# Nanobody recognition of a Sphingomonas BLUF domain-containing protein

An arginine projects from a strand of the target, a BLUF domain-containing protein from Sphingomonas, offering a partner both a charged tip and a hydrocarbon stem.

Target sequence: MHQIIYISTARPGITQADVDAVLTSSRANNARDGITGLLISDGTRFLQALEGQRKLVETAYDRIRRDARHRAAVILSSKDISDRQFGSWDMAFGGFGKIRDGGALRDVVDRLVAEVRDPNTRALFSGFTRIARKTAA

Starting nanobody: QVQLQESGGGLVQAGGSLRLSCAASGSLSSYPMVGWYRQAPGKQREFVAISDDGLTLYAGSVKGRFTISRDNAKNTVYLQMNSLEPEDTAVYYCNVHNFNNGYWGQGTQVTVSA

Folding the sequences together gives this model.
Amino acid sequence: MHQIIYISTARPGITQADVDAVLTSSRANNARDGITGLLISDGTRFLQALEGQRKLVETAYDRIRRDARHRAAVILSSKDISDRQFGSWDMAFGGFGKIRDGGALRDVVDRLVAEVRDPNTRALFSGFTRIARKTAA
Amino acid sequence: QVQLQESGGGLVQAGGSLRLSCAASGSLSSYPMVGWYRQAPGKQREFVAISDDGLTLYAGSVKGRFTISRDNAKNTVYLQMNSLEPEDTAVYYCNVHNFNNGYWGQGTQVTVSA
């Protein structure tokens, strides 16, 4: 079984319709292909883990990196794994999209990765959500 | 478009330090995301560090020992490498991105002797 984790830059001006399209197509494709993982965004960046059969994961990544909703996709980790780290494929967005209930993206992501056993995988997602916000100083 | 040139590599004893520099031919402020990668002989290129406006991520193998930084006035990205180990031996590549484009440097060799 193979795992890819990548980061990318979201297209400026991504809309709710774009988010809905990503959710719909990704759930269907990933369910069909047996891909589990997590896709998160802070409105500026995407971070995603994809897990499954190597050829299907690599094919999914190739399709994803050509997607016009983001650019500059860069692999942070690509390795063989013995056990899935994610039980399903999930998505969490901050700054726009589906996370609008006032909860921080951090709290949602911490719950979603709580059962991830690989500390490096968990640290990448936790680190992504703990960005120091730029202030006037 | 931008051209990148890495420097500061070389031979160092284990436990030593090196500072890599990556000089950009144009304004580095146009490229919010900067990063370092490395490739050891016979291995795939691997992530070392990225930095983007408040986001800083490191590979687990280098966290706590390496620090990425940038100086927009000098159009330069840095990688401070401390407590070097023989396993850090690789060609190190600088990378910068904006939404539309990403660019790579040509690489600088780092060799850490036991």
């Amino acid at each position: 079984m193979h795992q890819i984790i990548y980061i990318s830059t979201a297209r400026p001006g991504i809309t709710q319709a774009d988010v809905d399209a990503v959710l719909t197509s990704s759930r269907a494709n990933n369910a069909r292909d047996g891909i589990t993982g997590l896709l998160i965004s802070d409105g500026t960046r995407f971070l995603q883990a994809l897990e499954g059969q190597r050829k299907l994961v690599e094919t999914a990544y190739d399709r994803i990196r050509r997607d016009a909703r983001h650019r500059a996709a860069v692999i942070l980790s690509s390795k063989d794994i013995s056990d899935r780290q994610f039980g399903s494929w999930d998505m969490a967005f901050g700054g726009f999209g589906k996370i609008r209930d006032g909860g921080a993206l951090r709290d949602v992501v911490d719950r979603l990765v709580a059962e991830v056993r690989d500390p490096n995988t968990r640290a990448l997602f936790s680190g992504f959500t703990r960005i120091a916000r730029k202030t006037a100083a | 478009q931008v051209q990148l040139q890495e420097s500061g590599g070389g031979l160092v004893q284990a436990g030593g330090s090196l500072r890599l520099s990556c000089a950009a031919s144009g304004s580095l402020s146009s490229y919010p995301m900067v990063g370092w990668y490395r490739q050891a002989p016979g291995k795939q290129r691997e992530f070392v560090a990225i930095s983007d406006d408040g986001l800083t991520l490191y590979a687990g193998s280098v966290k706590g020992r390496f620090t990425i930084s940038r100086d927009n006035a000098k159009n330069t990205v840095y990688l401070q490498m401390n407590s070097l180990e023989p396993e850090d031996t690789a060609v190190y590549y600088c990378n910068v991105h904006n939404f539309n484009n990403g660019y790579w440097g040509q690489g600088t060799q780092v060799t850490v002797s036991a």

Numbering is sequential along each chain and follows no antibody scheme. In the starting complex that arginine, R45, lies against binder M33 and forms a salt bridge with binder D52. The nanobody's binding loops, CDR1 to CDR3, all reach the target, as does its framework.

All structures and effects on binding here are computed, not measured. Each variant is compared with the template, the best design up to that point.

## F to D at position 99

Binder F99, in CDR3, rests against target T9, A10, R11, P12, H70 and R71. With aspartate in its place, predicted binding is improved.

D99 lies along R71 and forms a salt bridge with it, which probably outweighs the lost aromatic contacts. Binder M33 and I50 also gain target V74 and L76, respectively, while binder H97 leaves target A72. This variant becomes the template.

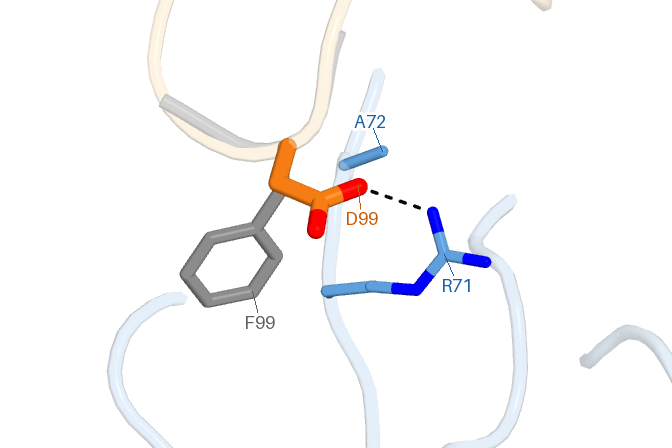
F to D at position 99 beside target R71 and A72, with the old side chain overlaid in gray, the new one orange and target residues blue. In every panel, a dashed line is a polar contact in that particular model; the discussion ignores those that don't recur across predictions.

## L to Y at position 57

In CDR2, L57 sits against the target's helical residues L124, G127 and I131. Tyrosine greatly reduces predicted binding. The variant cannot be placed reliably on the target, so its contacts are unknown, but the larger ring may not fit against the helix.

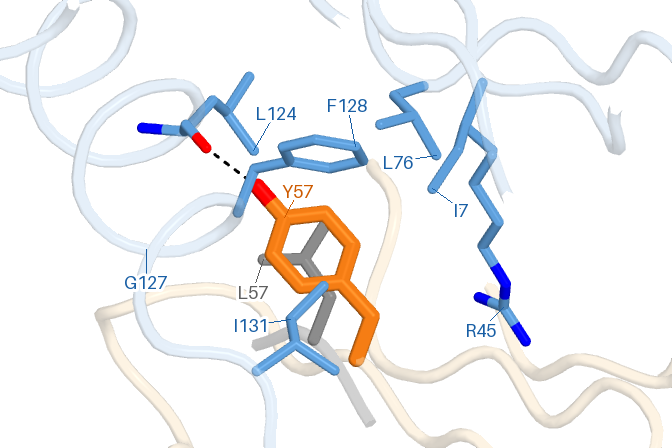
L to Y at position 57, with target residues including L124, G127 and I131.

## L to Q at position 55

L55, also in CDR2, contacts target I7, R45 and I131. Predicted binding is sharply reduced by glutamine, and no dependable arrangement of the complex emerges. A polar amide is probably a poor match for isoleucines and an arginine stem.

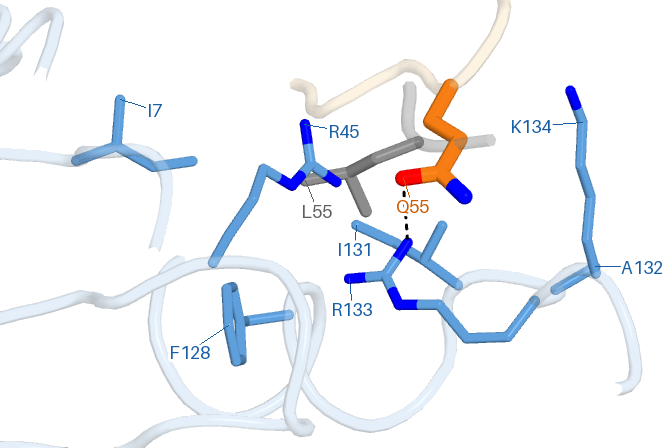
L to Q at position 55 near target I7, R45 and I131.

## Y to A at position 58

Binder Y58, in CDR2, only grazes target L124. Cutting it back to alanine leaves predicted binding essentially unchanged. A58 is just as marginal a neighbor of L124, suggesting that the ring contributes little. The template keeps tyrosine.

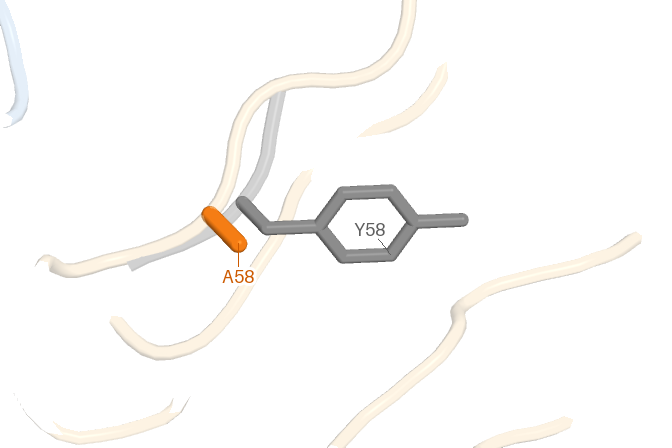
Y to A at position 58, with no target residue near enough to draw.

## L to G at position 55

This replacement removes the side chain that meets target I7, R45 and I131. Predicted binding is reduced, though less than with glutamine. G55 merely brushes R45, and binder D53 loses its backbone hydrogen bond to that arginine. Lost nonpolar packing is the likely cost, perhaps along with a looser loop.

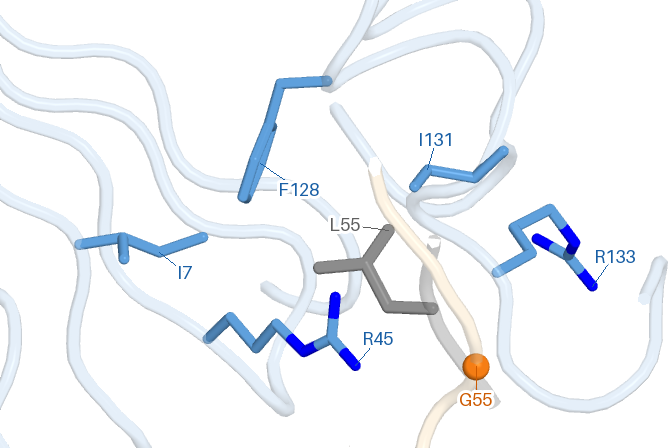
L to G at position 55 beside target I7, R45 and I131.

## D to S at position 53

D53 of CDR2 makes a backbone hydrogen bond to target R45 and a salt bridge with target K134. With serine, predicted binding stays about the same. S53 retains only a faint contact with R45, so the aspartate's interactions seem to bring little net benefit. The replacement is not carried forward.

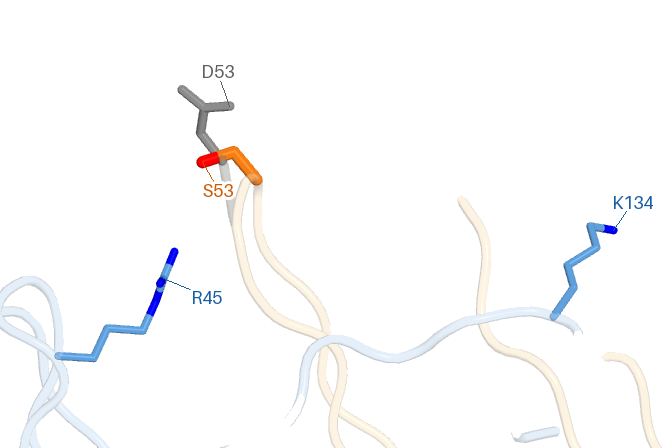
D to S at position 53, with target R45 and K134.

## H to R at position 97

In CDR3, H97 leans on V74 of a target strand. Arginine reduces predicted binding. R97 still meets V74, and binder D52 gains a backbone hydrogen bond to target R45, but binder Y37 loses its hydrogen bond to the backbone of target I75. The longer, charged side chain may shift the binder against this strand.

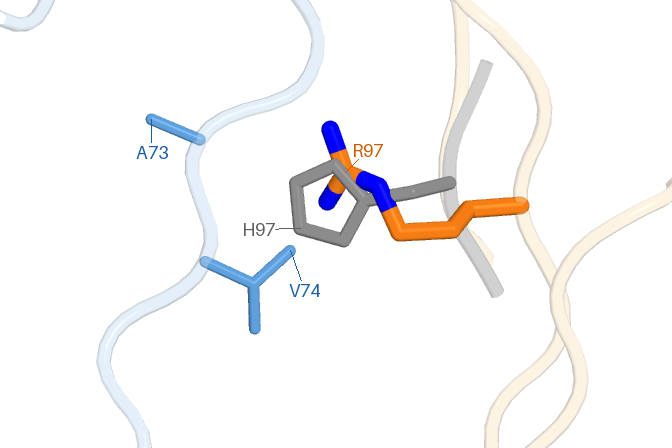
H to R at position 97 next to target A73 and V74.

## D to I at position 99

Binder D99 lies against target R71 and pairs with its charge. When isoleucine takes over, predicted binding is reduced, and the binder's placement becomes uncertain. Both isoleucine and phenylalanine fare worse than aspartate, suggesting that charge pairing suits this loop better than nonpolar bulk.

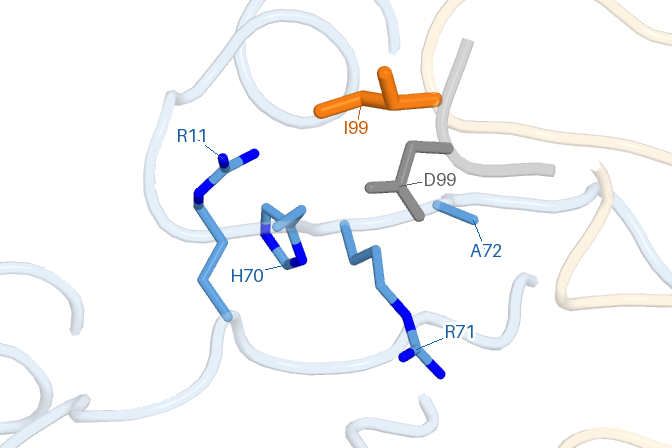
D to I at position 99 among target R11, H70, R71 and A72.

## L to A at position 57

Alanine shortens the binder side chain that touches target L124, G127 and I131. The result is a large reduction in predicted binding, with no trustworthy structure for the complex. A methyl group is probably too small to cover this helical surface.

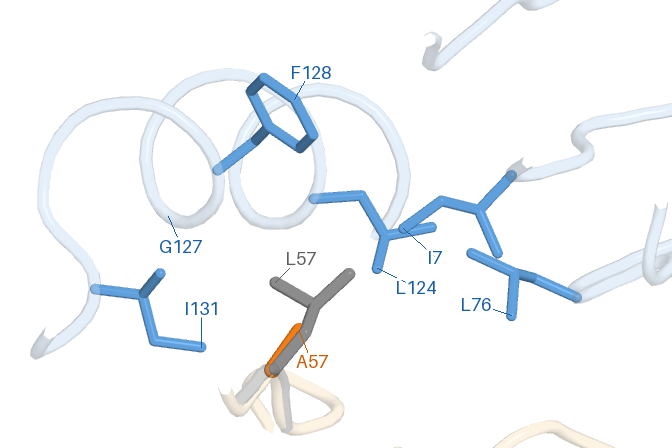
L to A at position 57, overlaid on the template's pose near target L124, G127 and I131.

## L to T at position 55

Threonine replaces the leucine lying against target I7, R45 and I131. Predicted binding is strongly reduced, and the new contacts cannot be assigned with confidence. Since threonine and glutamine both do worse than glycine, a polar group here may cost more than an empty space.

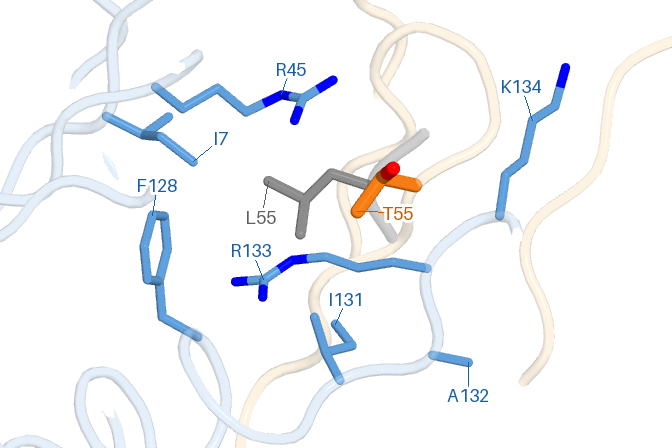
L to T at position 55, overlaid on the template's pose near target I7, R45 and I131.

## L to N at position 57

Asparagine is close in size to L57, which contacts target L124, G127 and I131. It reduces predicted binding severely and leaves the binding geometry unresolved. Taken with tyrosine and alanine, this suggests that the helix needs both leucine's size and its nonpolar character.

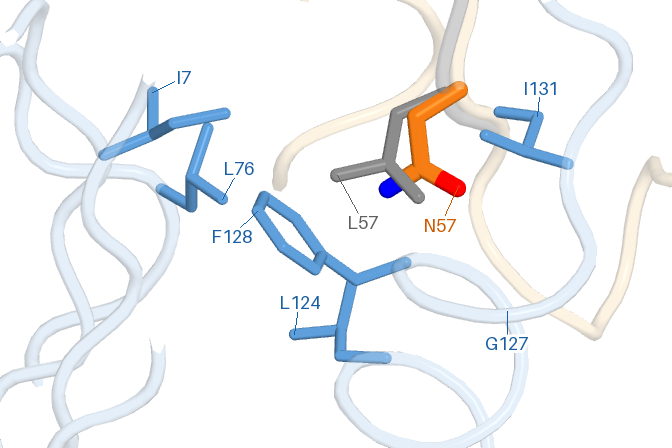
L to N at position 57, overlaid on the template's pose beside target L124, G127 and I131.

## M to W at position 33

In the template, M33 of CDR1 touches the target's strand residues I7 and V74. Predicted binding is greatly improved by tryptophan.

W33 keeps those contacts and adds a hydrogen bond to the backbone of target A72. Binder I50 now reaches V74, while binder D53 gives up its backbone hydrogen bond to target R45. The indole probably suits this spot because it combines a broad nonpolar face with an NH donor. This variant is the new template.

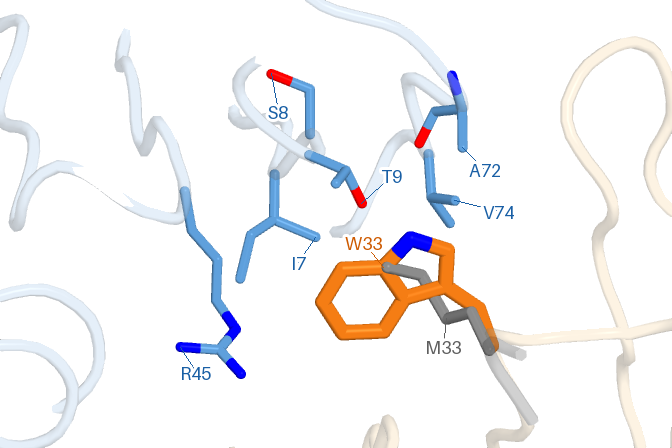
M to W at position 33 among target I7, S8, T9, R45, A72 and V74.

## G to E at position 54

G54, in CDR2, makes only glancing contact with target R45 and R133. Glutamate brings a steep reduction in predicted binding. E54 skims target R45, I131 and K134 without forming a salt bridge, while binder W33 gains contact with R45. The loop may depend on a backbone shape that glycine adopts most easily.

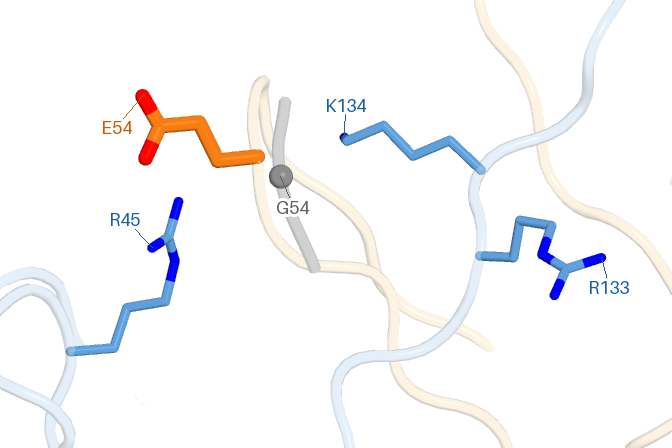
G to E at position 54, with target R45, R133 and K134.

## G to Q at position 54

Neutral glutamine replaces the same glycine at the fringe of target R45 and R133. Predicted binding is reduced. Q54 scarcely reaches target R45, I131 and K134. Binder W33 and L57 gain target R45 and F128, respectively, but W33 loses its hydrogen bond to target A72. Negative charge is therefore unlikely to be the only difficulty at this position.

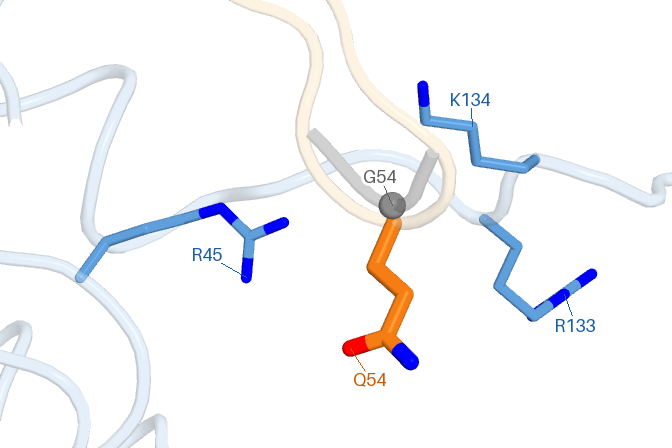
G to Q at position 54 near target R45, R133 and K134.

## G to F at position 54

Phenylalanine puts a ring where G54 lightly touches target R45 and R133. Here predicted binding is greatly reduced. F54 only brushes target R45, A132, R133 and K134, and binder W33 again gains R45 while losing its bond to target A72. Glutamate does as poorly without breaking that bond, so a need for glycine's small size or flexibility better explains the series.

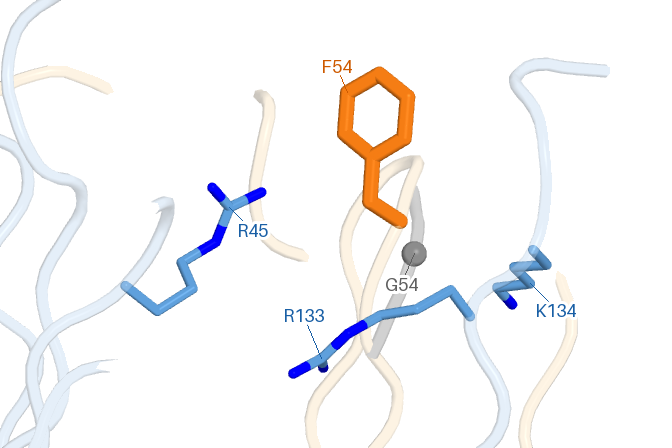
G to F at position 54 beside target R45, R133 and K134.

## T to G at position 56

T56 sits between the CDR2 leucines and has no lasting contact with the target. Glycine improves predicted binding.

G56 has no persistent partner either, so its own contacts do not explain the result. Elsewhere, binder P32 now meets target A72, and binder W33 meets target S8 and R45. A more pliable CDR2 may let CDR1 settle closer. The replacement joins the template.

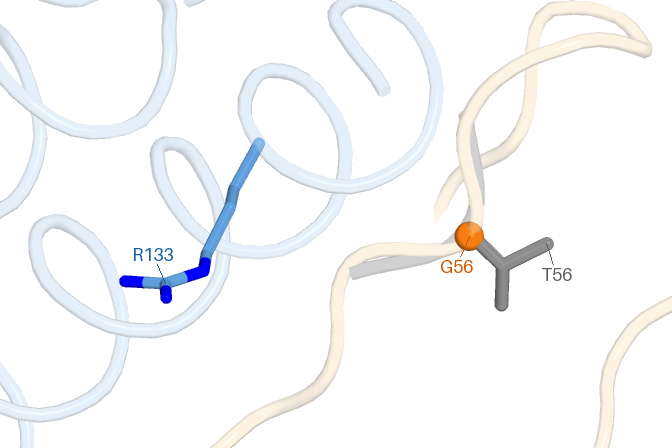
T to G at position 56, with target R133.

## I to R at position 50

I50 of CDR2 covers V74 and L76 on a target strand. With arginine, predicted binding is drastically reduced, and the complex has no reliable modelled arrangement. Burying a long, charged side chain against these nonpolar residues is the likely penalty. The template keeps isoleucine.

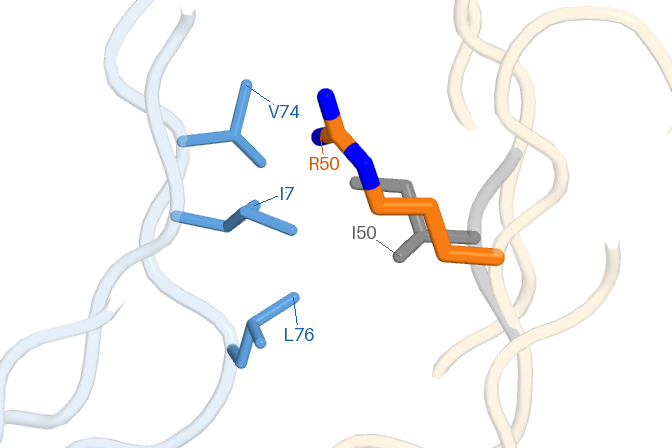
I to R at position 50 near target I7, V74 and L76.

## The design with W33, G56 and D99

The best design overall combines F to D at position 99, M to W at position 33 and T to G at position 56. Its predicted binding is greatly improved over the start, and its interface is modelled with confidence.

Final nanobody: QVQLQESGGGLVQAGGSLRLSCAASGSLSSYPWVGWYRQAPGKQREFVAISDDGLGLYAGSVKGRFTISRDNAKNTVYLQMNSLEPEDTAVYYCNVHNDNNGYWGQGTQVTVSA

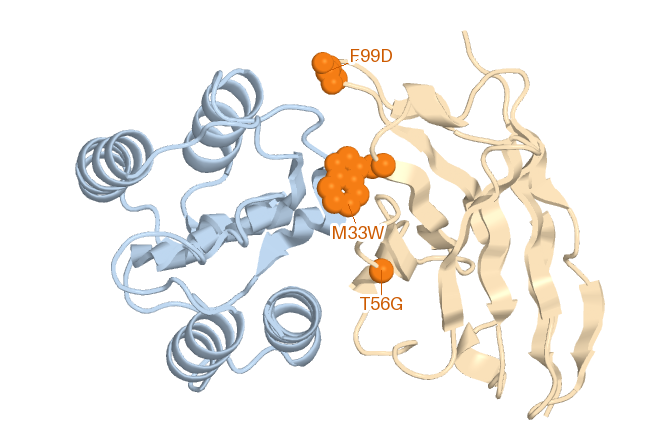
The whole final complex, with the target pale blue, the binder pale orange and the side chains that differ from the start as orange spheres.

## What this target wants from a binder

The predictions favor nonpolar coverage of the target's strands, supported by well-placed polar groups. Tryptophan at binder position 33 provides both: in the final complex it contacts target I7, S8, R45, A72 and V74, and hydrogen bonds to T9 and the A72 backbone. Binder I50 and H97 also lie on V74, and arginine is disfavored at either position, especially 50.

In CDR2, the predictions favor leucine at 55, against target R45, and at 57, against target L124, G127 and F128 in the final complex. Polar or smaller replacements reduce predicted binding at both, as does the larger tyrosine at 57. Glycine is preferred at 54 and 56, probably for loop shape, whereas positions 53 and 58 tolerate the smaller residues tried.

At position 99, aspartate paired with target R71 is favored over nonpolar side chains. Binder D52 pairs similarly with target R45, and framework residues Y37, F47 and G60 add contacts, though no variant tests these positions. Nearby positive charge alone is not a reason to add an acid, as position 54 shows: the predictions favor one where it can form a salt bridge while leaving the CDR2 glycines and nonpolar contacts in place.